Client: My target is a gamma carbonic anhydrase from core chlorophytes, possibly just one domain: MARALYYLGAAFRETGQALDRVGMTLGLNFAFQEEFYRHRPVMNIVDKKPALATGAWVAPSAAVIGSVNLGPSASVWYNSVVKGDSDTVSIGEKSNVQDSAVIVGPTTIGKAVTIGHGASLYGCTIGDASLVGINATVQAGAKVETGAVVAAGAVVGPGITIPAGQVWGGNPARFLRAVKPEEANFFQAGADEYAKLATEHASA
My starting nanobody, numbered sequentially along the chain, is: QVQLVESGGGLVQPRGSLRLSCAASGFTSSIDAMSWYRQAPGKEREMVSTIDLRNGELNYSDSVKGRFTISRDNAKNTVYLHMNSLKPEDTAVYYCNAALPGRTPWGQGTQVTVSS

Predicted complex (target, then binder):
């Protein structure tokens, strides 16, 4: 039943595309005709569908596909791809997935986590109040514990655990230093600021 | 195979002192840092102290700063956690952790119990 309804819906959407093309032709739009795709930024794959909690936001240019759970006030920013088509991706309260990131399940992201611009997460676990730096890669089975930091550009190998309160960097990632007490306070504050910023962008 | 062996745990009275040791063996590369963590019943493992073995830098969590001191014996690849002014809240299993390139082995833990 769900598969039959899914394909019936697709037929209606294709009909709308044909009507749009007719409208563009009648409006004398000769310089450019864009093709409408059936895919949408936030979409299900048959019976696997996104669940967005109160205040969660997905940017118009992002793709959130399949079994993806966004917690309260979590945000997925421009050009990011979150794929829950094979296994679930969970993103906790007030966590932000910044621009151009890629997240593939099974991935669990805790609360107040910042996933930096261009980061790639492939089947990993990210603890609360942690930071994954710009262009970092976190590979399958890796675990970034609560309050840990993956430095920008780092590559965290498969199955590697980054212990709580440590900063790791490089390729392959290795210990750089302990997280300082003052830095730990900023992880939550940064997540809070991004949640507020997402509200501004959602109303623009 | 890298092995970390903790010792020195036990039962101690409040405001008492205890010294934990962690001996590292079986590694083929330099250890970047050694750390102490603790896990109380029903809670997540938390960082207590870290020593960066490359430059000697020390770090402590706020809950133990001023009471605990981490030190090392370079000749034996051993780190110590000197615990003073112990409180019942310090009761936990204490784990040693080593940061090596691409690995973070853990010890089996040693129980510290501060009786009220």
């Amino acid at each position: 039943m769900a598969r039959a309804l899914y394909y019936l819906g697709a037929a209606f959407r294709e009909t709308g595309q044909a009507l749009d093309r007719v409208g563009m032709t009648l409006g004398l739009n000769f310089a450019f005709q864009e093709e409408f795709y059936r895919h949408r930024p936030v979409m299900n794959i048959v019976d696997k569908k996104p669940a967005l909690a109160t205040g969660a936001w997905v940017a118009p240019s992002a793709a959130v596909i399949g079994s993806v759970n966004l917690g309260p006030s979590a945000s997925v920013w421009y050009n990011s791809v979150v794929k829950g088509d094979s296994d679930t991706v969970s993103i906790g309260e007030k966590s932000n997935v910044q621009d151009s990131a890629v997240i593939v399940g099974p991935t669990t992201i805790g609360k107040a986590v910042t996933i930096g611009h261009g980061a790639s997460l492939y089947g990993c676990t990210i603890g609360d109040a942690s930071l994954v730096g710009i262009n970092a890669t976190v590979q399958a089975g890796a675990k970034v514990e609560t309050g840990a930091v993956v430095a920008a550009g780092a590559v965290v190998g498969p199955g590697i655990t980054i212990p709580a309160g440590q900063v790791w960097g490089g390729n392959p990632a290795r210990f750089l230093r302990a997280v300082k007490p003052e830095e730990a306070n900023f992880f939550q504050a940064g997540a809070d600021e991004y949640a507020k910023l997402a509200t501004e962008h959602a109303s623009a | 195979q890298v092995q970390l062996v903790e010792s020195g745990g036990g039962l101690v009275q409040p405001r008492g002192s205890l010294r934990l040791s962690c001996a590292a063996s079986g590694f083929t590369s330099s250890i970047d840092a050694m750390s102490w963590y603790r896990q109380a019943p029903g809670k997540e493992r938390e960082m207590v102290s870290t020593i960066d073995l490359r430059n000697g830098e020390l770090n402590y969590s706020d809950s133990v700063k001023g009471r605990f001191t981490i030190s090392r014996d370079n000749a034996k690849n051993t780190v110590y956690l000197h615990m003073n002014s112990l409180k019942p809240e310090d009761t936990a299993v204490y784990y040693c952790n080593a940061a090596l390139p691409g690995r973070t082995p853990w010890g089996q833990g040693t129980q510290v119990t501060v009786s009220s």
How does it sit?

Consultant: All structures and binding effects here come from computation, not experiment. The nanobody's D32, A33, D52 and A99 gather around target F175, and D32 forms a salt bridge with target R174. Its framework residues Y37 and W106 rest on target P163, while S35 and Y37 hydrogen-bond to target Q166. This design is our first reference.

Client: What does G102L do in CDR3?

Consultant: It is predicted to weaken binding greatly. The glycine only grazes target I160, W168 and A173, and with leucine the complex cannot be modelled reliably. There may be no room for a side chain.

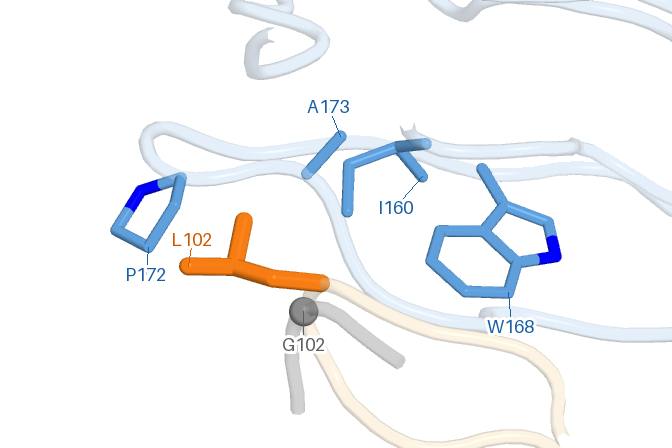
G102L overlaid on the reference pose near target I160, W168, P172 and A173, with the old residue gray, the new orange and the target blue. Here and below, any dashes link polar atoms that lie close in one sampled model; some don't hold up in repeat predictions, and the text doesn't count them.

Client: And N97H, at the base of that loop?

Consultant: That variant is far inferior by the score. The asparagine sits at the fringe of target P163 and Q166. Histidine yields no dependable pose, so contacts cannot tell us why.

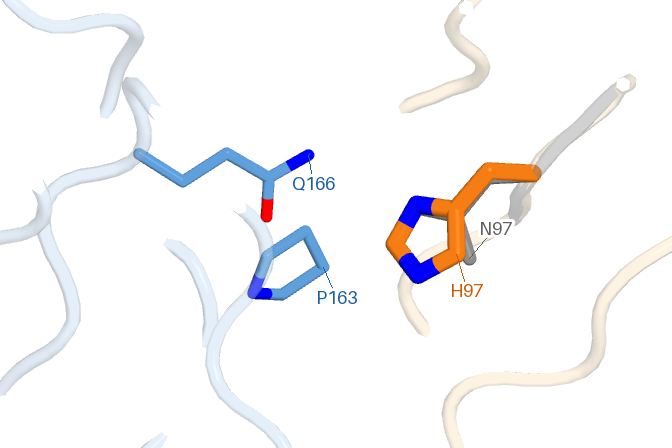
N97H overlaid on the reference pose, with target P163 and Q166.

Client: How about G102I?

Consultant: It is expected to be a much weaker binder. As with leucine, its placement is uncertain. Both results suggest that the spot near target I160 and A173 needs glycine's small size or backbone freedom.

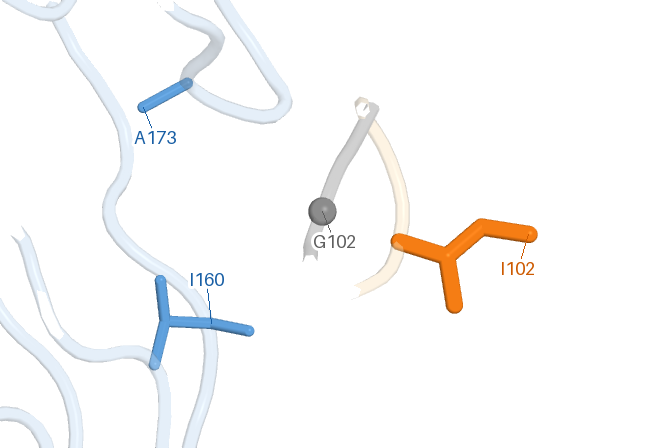
G102I overlaid on the reference pose, with target I160 and A173.

Client: What about R103W, next door?

Consultant: Predicted binding weakens sharply. The arginine just brushes target I160 and W168, and tryptophan gives no trustworthy pose. A rigid, bulky ring may fit poorly where a flexible, charged chain can reach solvent.

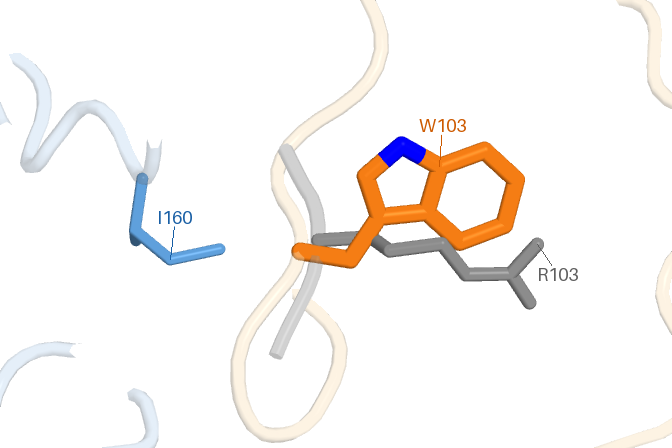
R103W overlaid on the reference pose, with target I160.

Client: And P101L, also in CDR3?

Consultant: By the score, it is far inferior. The proline has only slight contact with target R174, and the leucine variant finds no convincing placement. A greasy side chain probably offers that charged neighbor little.

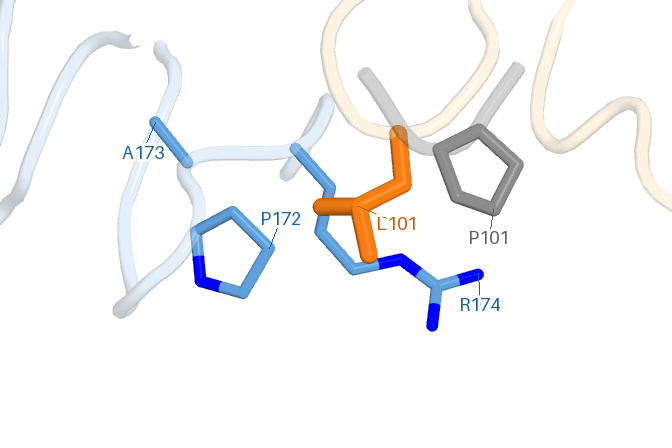
P101L overlaid on the reference pose, with target P172, A173 and R174.

Client: What happens with S35R, by CDR1?

Consultant: It is expected to be a far weaker binder. The serine hydrogen-bonds to target Q166, whereas arginine leaves the pose unresolved, plausibly because it is too long for this space.

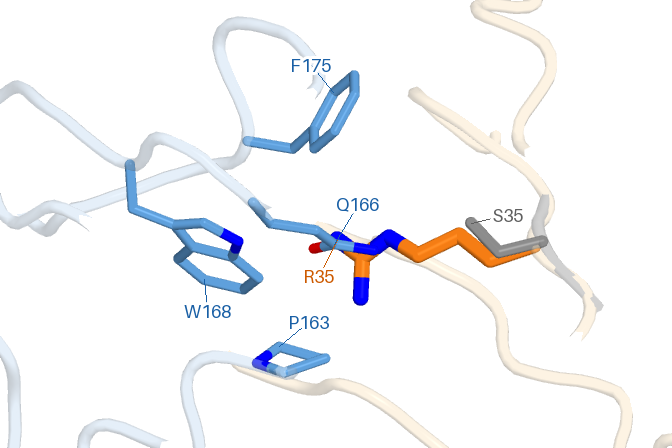
S35R overlaid on the reference pose, with target P163, Q166, W168 and F175.

Client: And D52Y in CDR2?

Consultant: This mutation is predicted to weaken binding severely. The aspartate lies against target F175. With tyrosine no reliable arrangement emerges, so the cause is unclear.

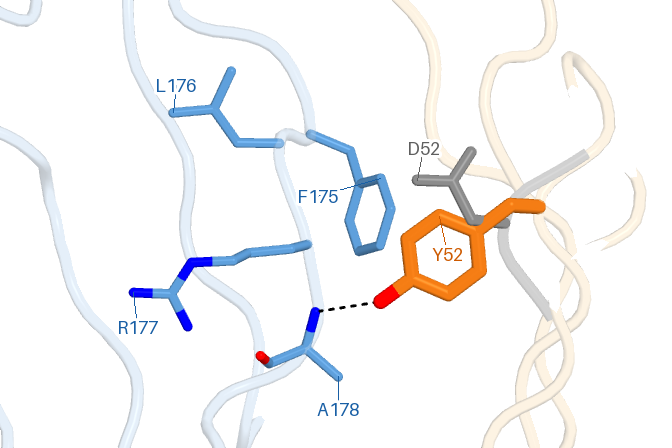
D52Y with target F175, L176, R177 and A178.

Client: How does N97F fare?

Consultant: It is superior by the score and becomes the reference. Where asparagine hardly reached the target, phenylalanine nestles against P163 and W168, although nanobody T50 loses contact with target A178, and T104 with P163. Given the histidine result, this patch seems to want a nonpolar ring, not just any ring.

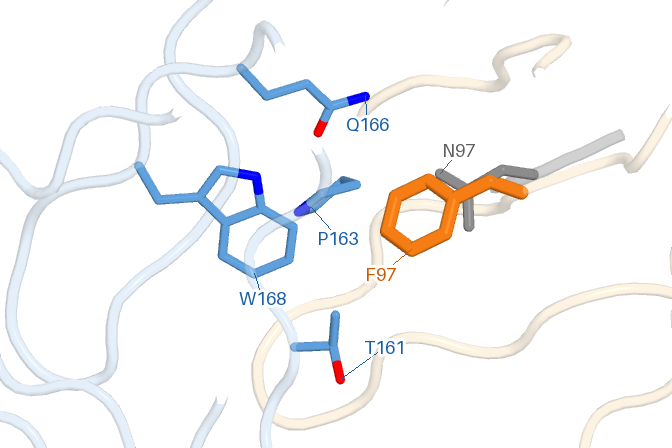
N97F with target T161, P163, Q166 and W168.

Client: On that background, what about T104H in CDR3?

Consultant: It is expected to be a weaker binder. The threonine touches target T161 and W168 and hydrogen-bonds to the T161 backbone. Histidine leans on I160 and W168 but loses that bond, and its larger ring may be awkward here.

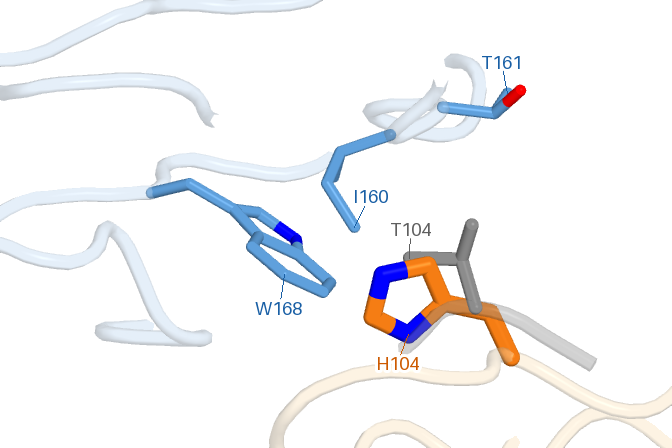
T104H with target I160, T161 and W168.

Client: And R54M in CDR2?

Consultant: That is predicted to weaken binding. The arginine sits near the like charge of target R174, but it hydrogen-bonds to the backbone of F175 and L176. Methionine merely skims F175. Those bonds apparently outweigh any repulsion.

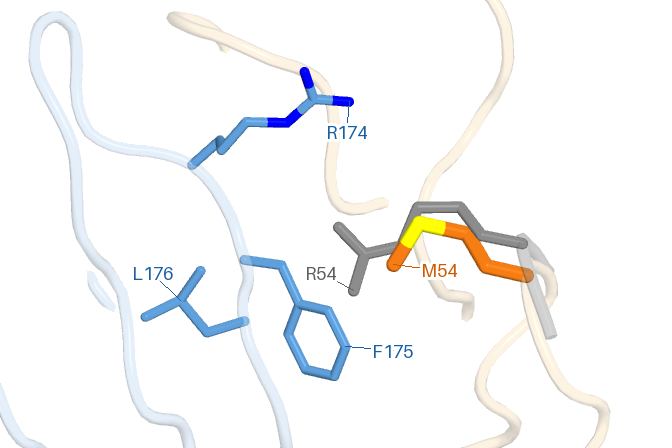
R54M with target R174, F175 and L176.

Client: What does P101E do?

Consultant: It is predicted to strengthen binding, so the reference now carries N97F+P101E. Glutamate turns proline's marginal contact with target R174 into a salt bridge and also rests on P172. Elsewhere, nanobody R45 pairs with target E145. Complementary charge probably supplies what leucine could not.

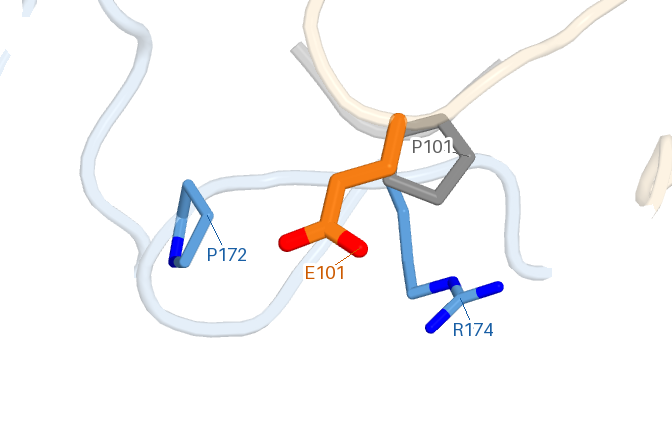
P101E with target P172 and R174.

Client: How about T104I?

Consultant: The variant is far inferior by the score. In this reference, threonine lies against target W168, and isoleucine does too. Nanobody F97 regains a contact with W168 that had lapsed, and R54 moves away from target R174. These shifts don't explain the drop; extra bulk or the missing hydroxyl might.

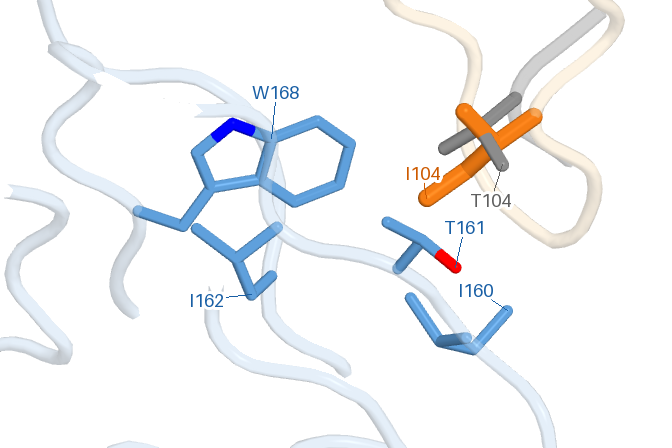
T104I with target I160, T161, I162 and W168.

Client: And T104S?

Consultant: This one is expected to be a stronger binder, and T104S joins the reference. Serine has less contact with target W168 than threonine, while nanobody F97 again reaches that ring. Isoleucine restores the F97 contact too, so it cannot be the whole explanation. Taken together, the variants suggest that position 104 prefers something small and polar.

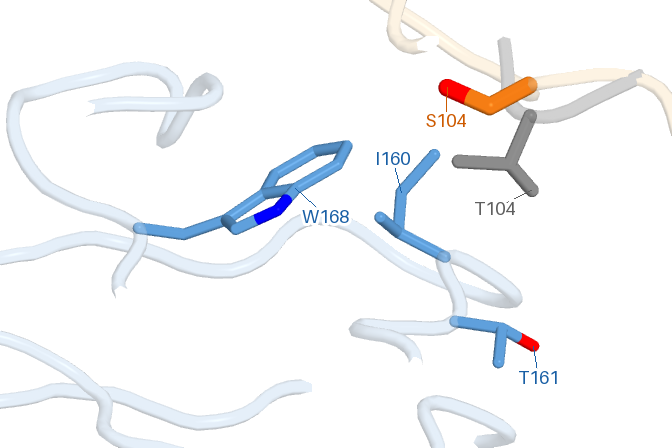
T104S with target I160, T161 and W168.

Client: What about N59Y in CDR2?

Consultant: Predicted binding strengthens, and the mutation is carried forward. Asparagine contacts target A178, while tyrosine spans both R177 and A178. Its flat ring likely makes a good partner for the long arginine side chain.

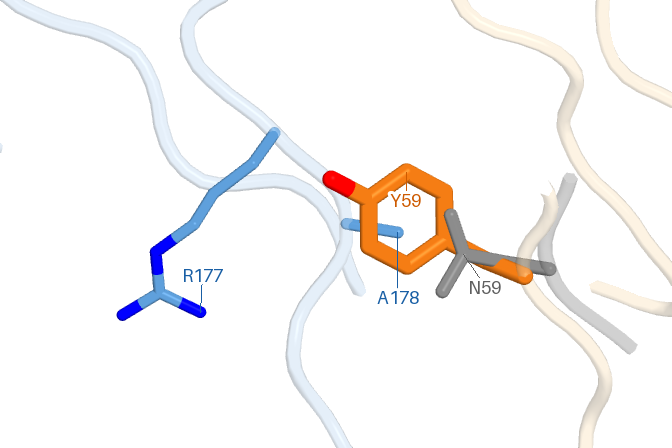
N59Y with target R177 and A178.

Client: How does D52Y behave on this reference?

Consultant: Again it is expected to be a much weaker binder. Tyrosine keeps aspartate's contact with target F175, adds R177 and hydrogen-bonds to the A178 backbone, and nanobody M47 meets target G165. But nanobody R54 loses its bonds to the F175 and L176 backbone, and Y59 loses R177. The ring seems to gain contacts by displacing more valuable neighbors.

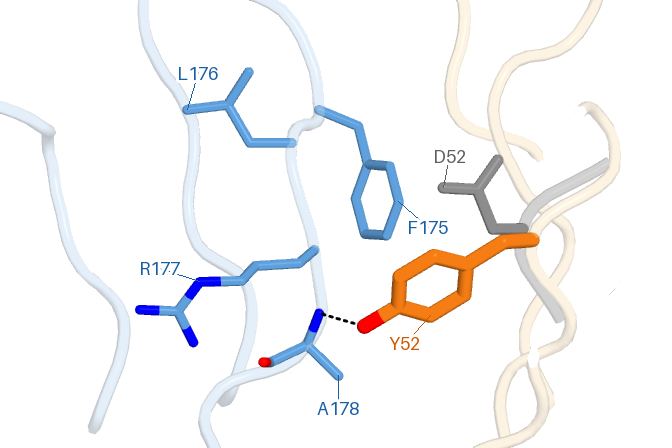
D52Y with target F175, L176, R177 and A178.

Client: And Y59W?

Consultant: It is about level by the score, so the reference keeps tyrosine. Tryptophan retains target A178, gives up R177 and hydrogen-bonds to the V179 backbone, while nanobody M47 reaches target G165. The gains and the loss appear to cancel.

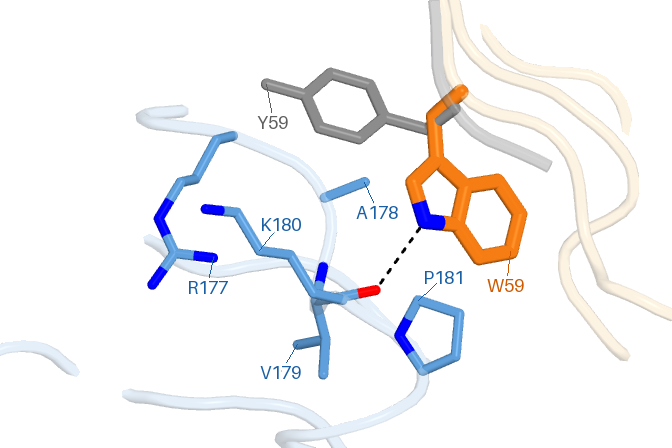
Y59W with target R177, A178, V179, K180 and P181.

Client: Which design comes out best overall?

Consultant: The one with N59Y+N97F+P101E+T104S. It is far superior to the start by the score, and its interface is predicted with confidence. Its sequence is: QVQLVESGGGLVQPRGSLRLSCAASGFTSSIDAMSWYRQAPGKEREMVSTIDLRNGELYYSDSVKGRFTISRDNAKNTVYLHMNSLKPEDTAVYYCFAALEGRSPWGQGTQVTVSS

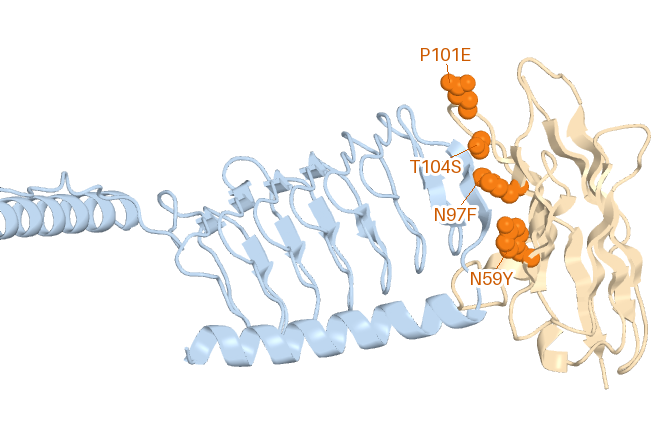
The final complex, with the target pale blue, the nanobody pale orange and the side chains that differ from the start as orange spheres.

Client: So what does this target want from a binder?

Consultant: The predictions favor a nonpolar aromatic at nanobody position 97 against target P163 and W168, alongside Y37 and W106 on P163. They favor acidic side chains at 32 and 101 facing target R174, and tyrosine or tryptophan at 59 over target A178. They also favor keeping R54 for its backbone hydrogen bonds, compact D52 beside target F175, S35 at target Q166, glycine at 102 and a small polar residue at 104.

They disfavor added bulk at 35, 52, 102 and 104, histidine at 97, leucine at 101, tryptophan at 103 and methionine at 54. Extra contacts seem to help only when the side chain suits the local chemistry and leaves its neighbors' most useful interactions intact.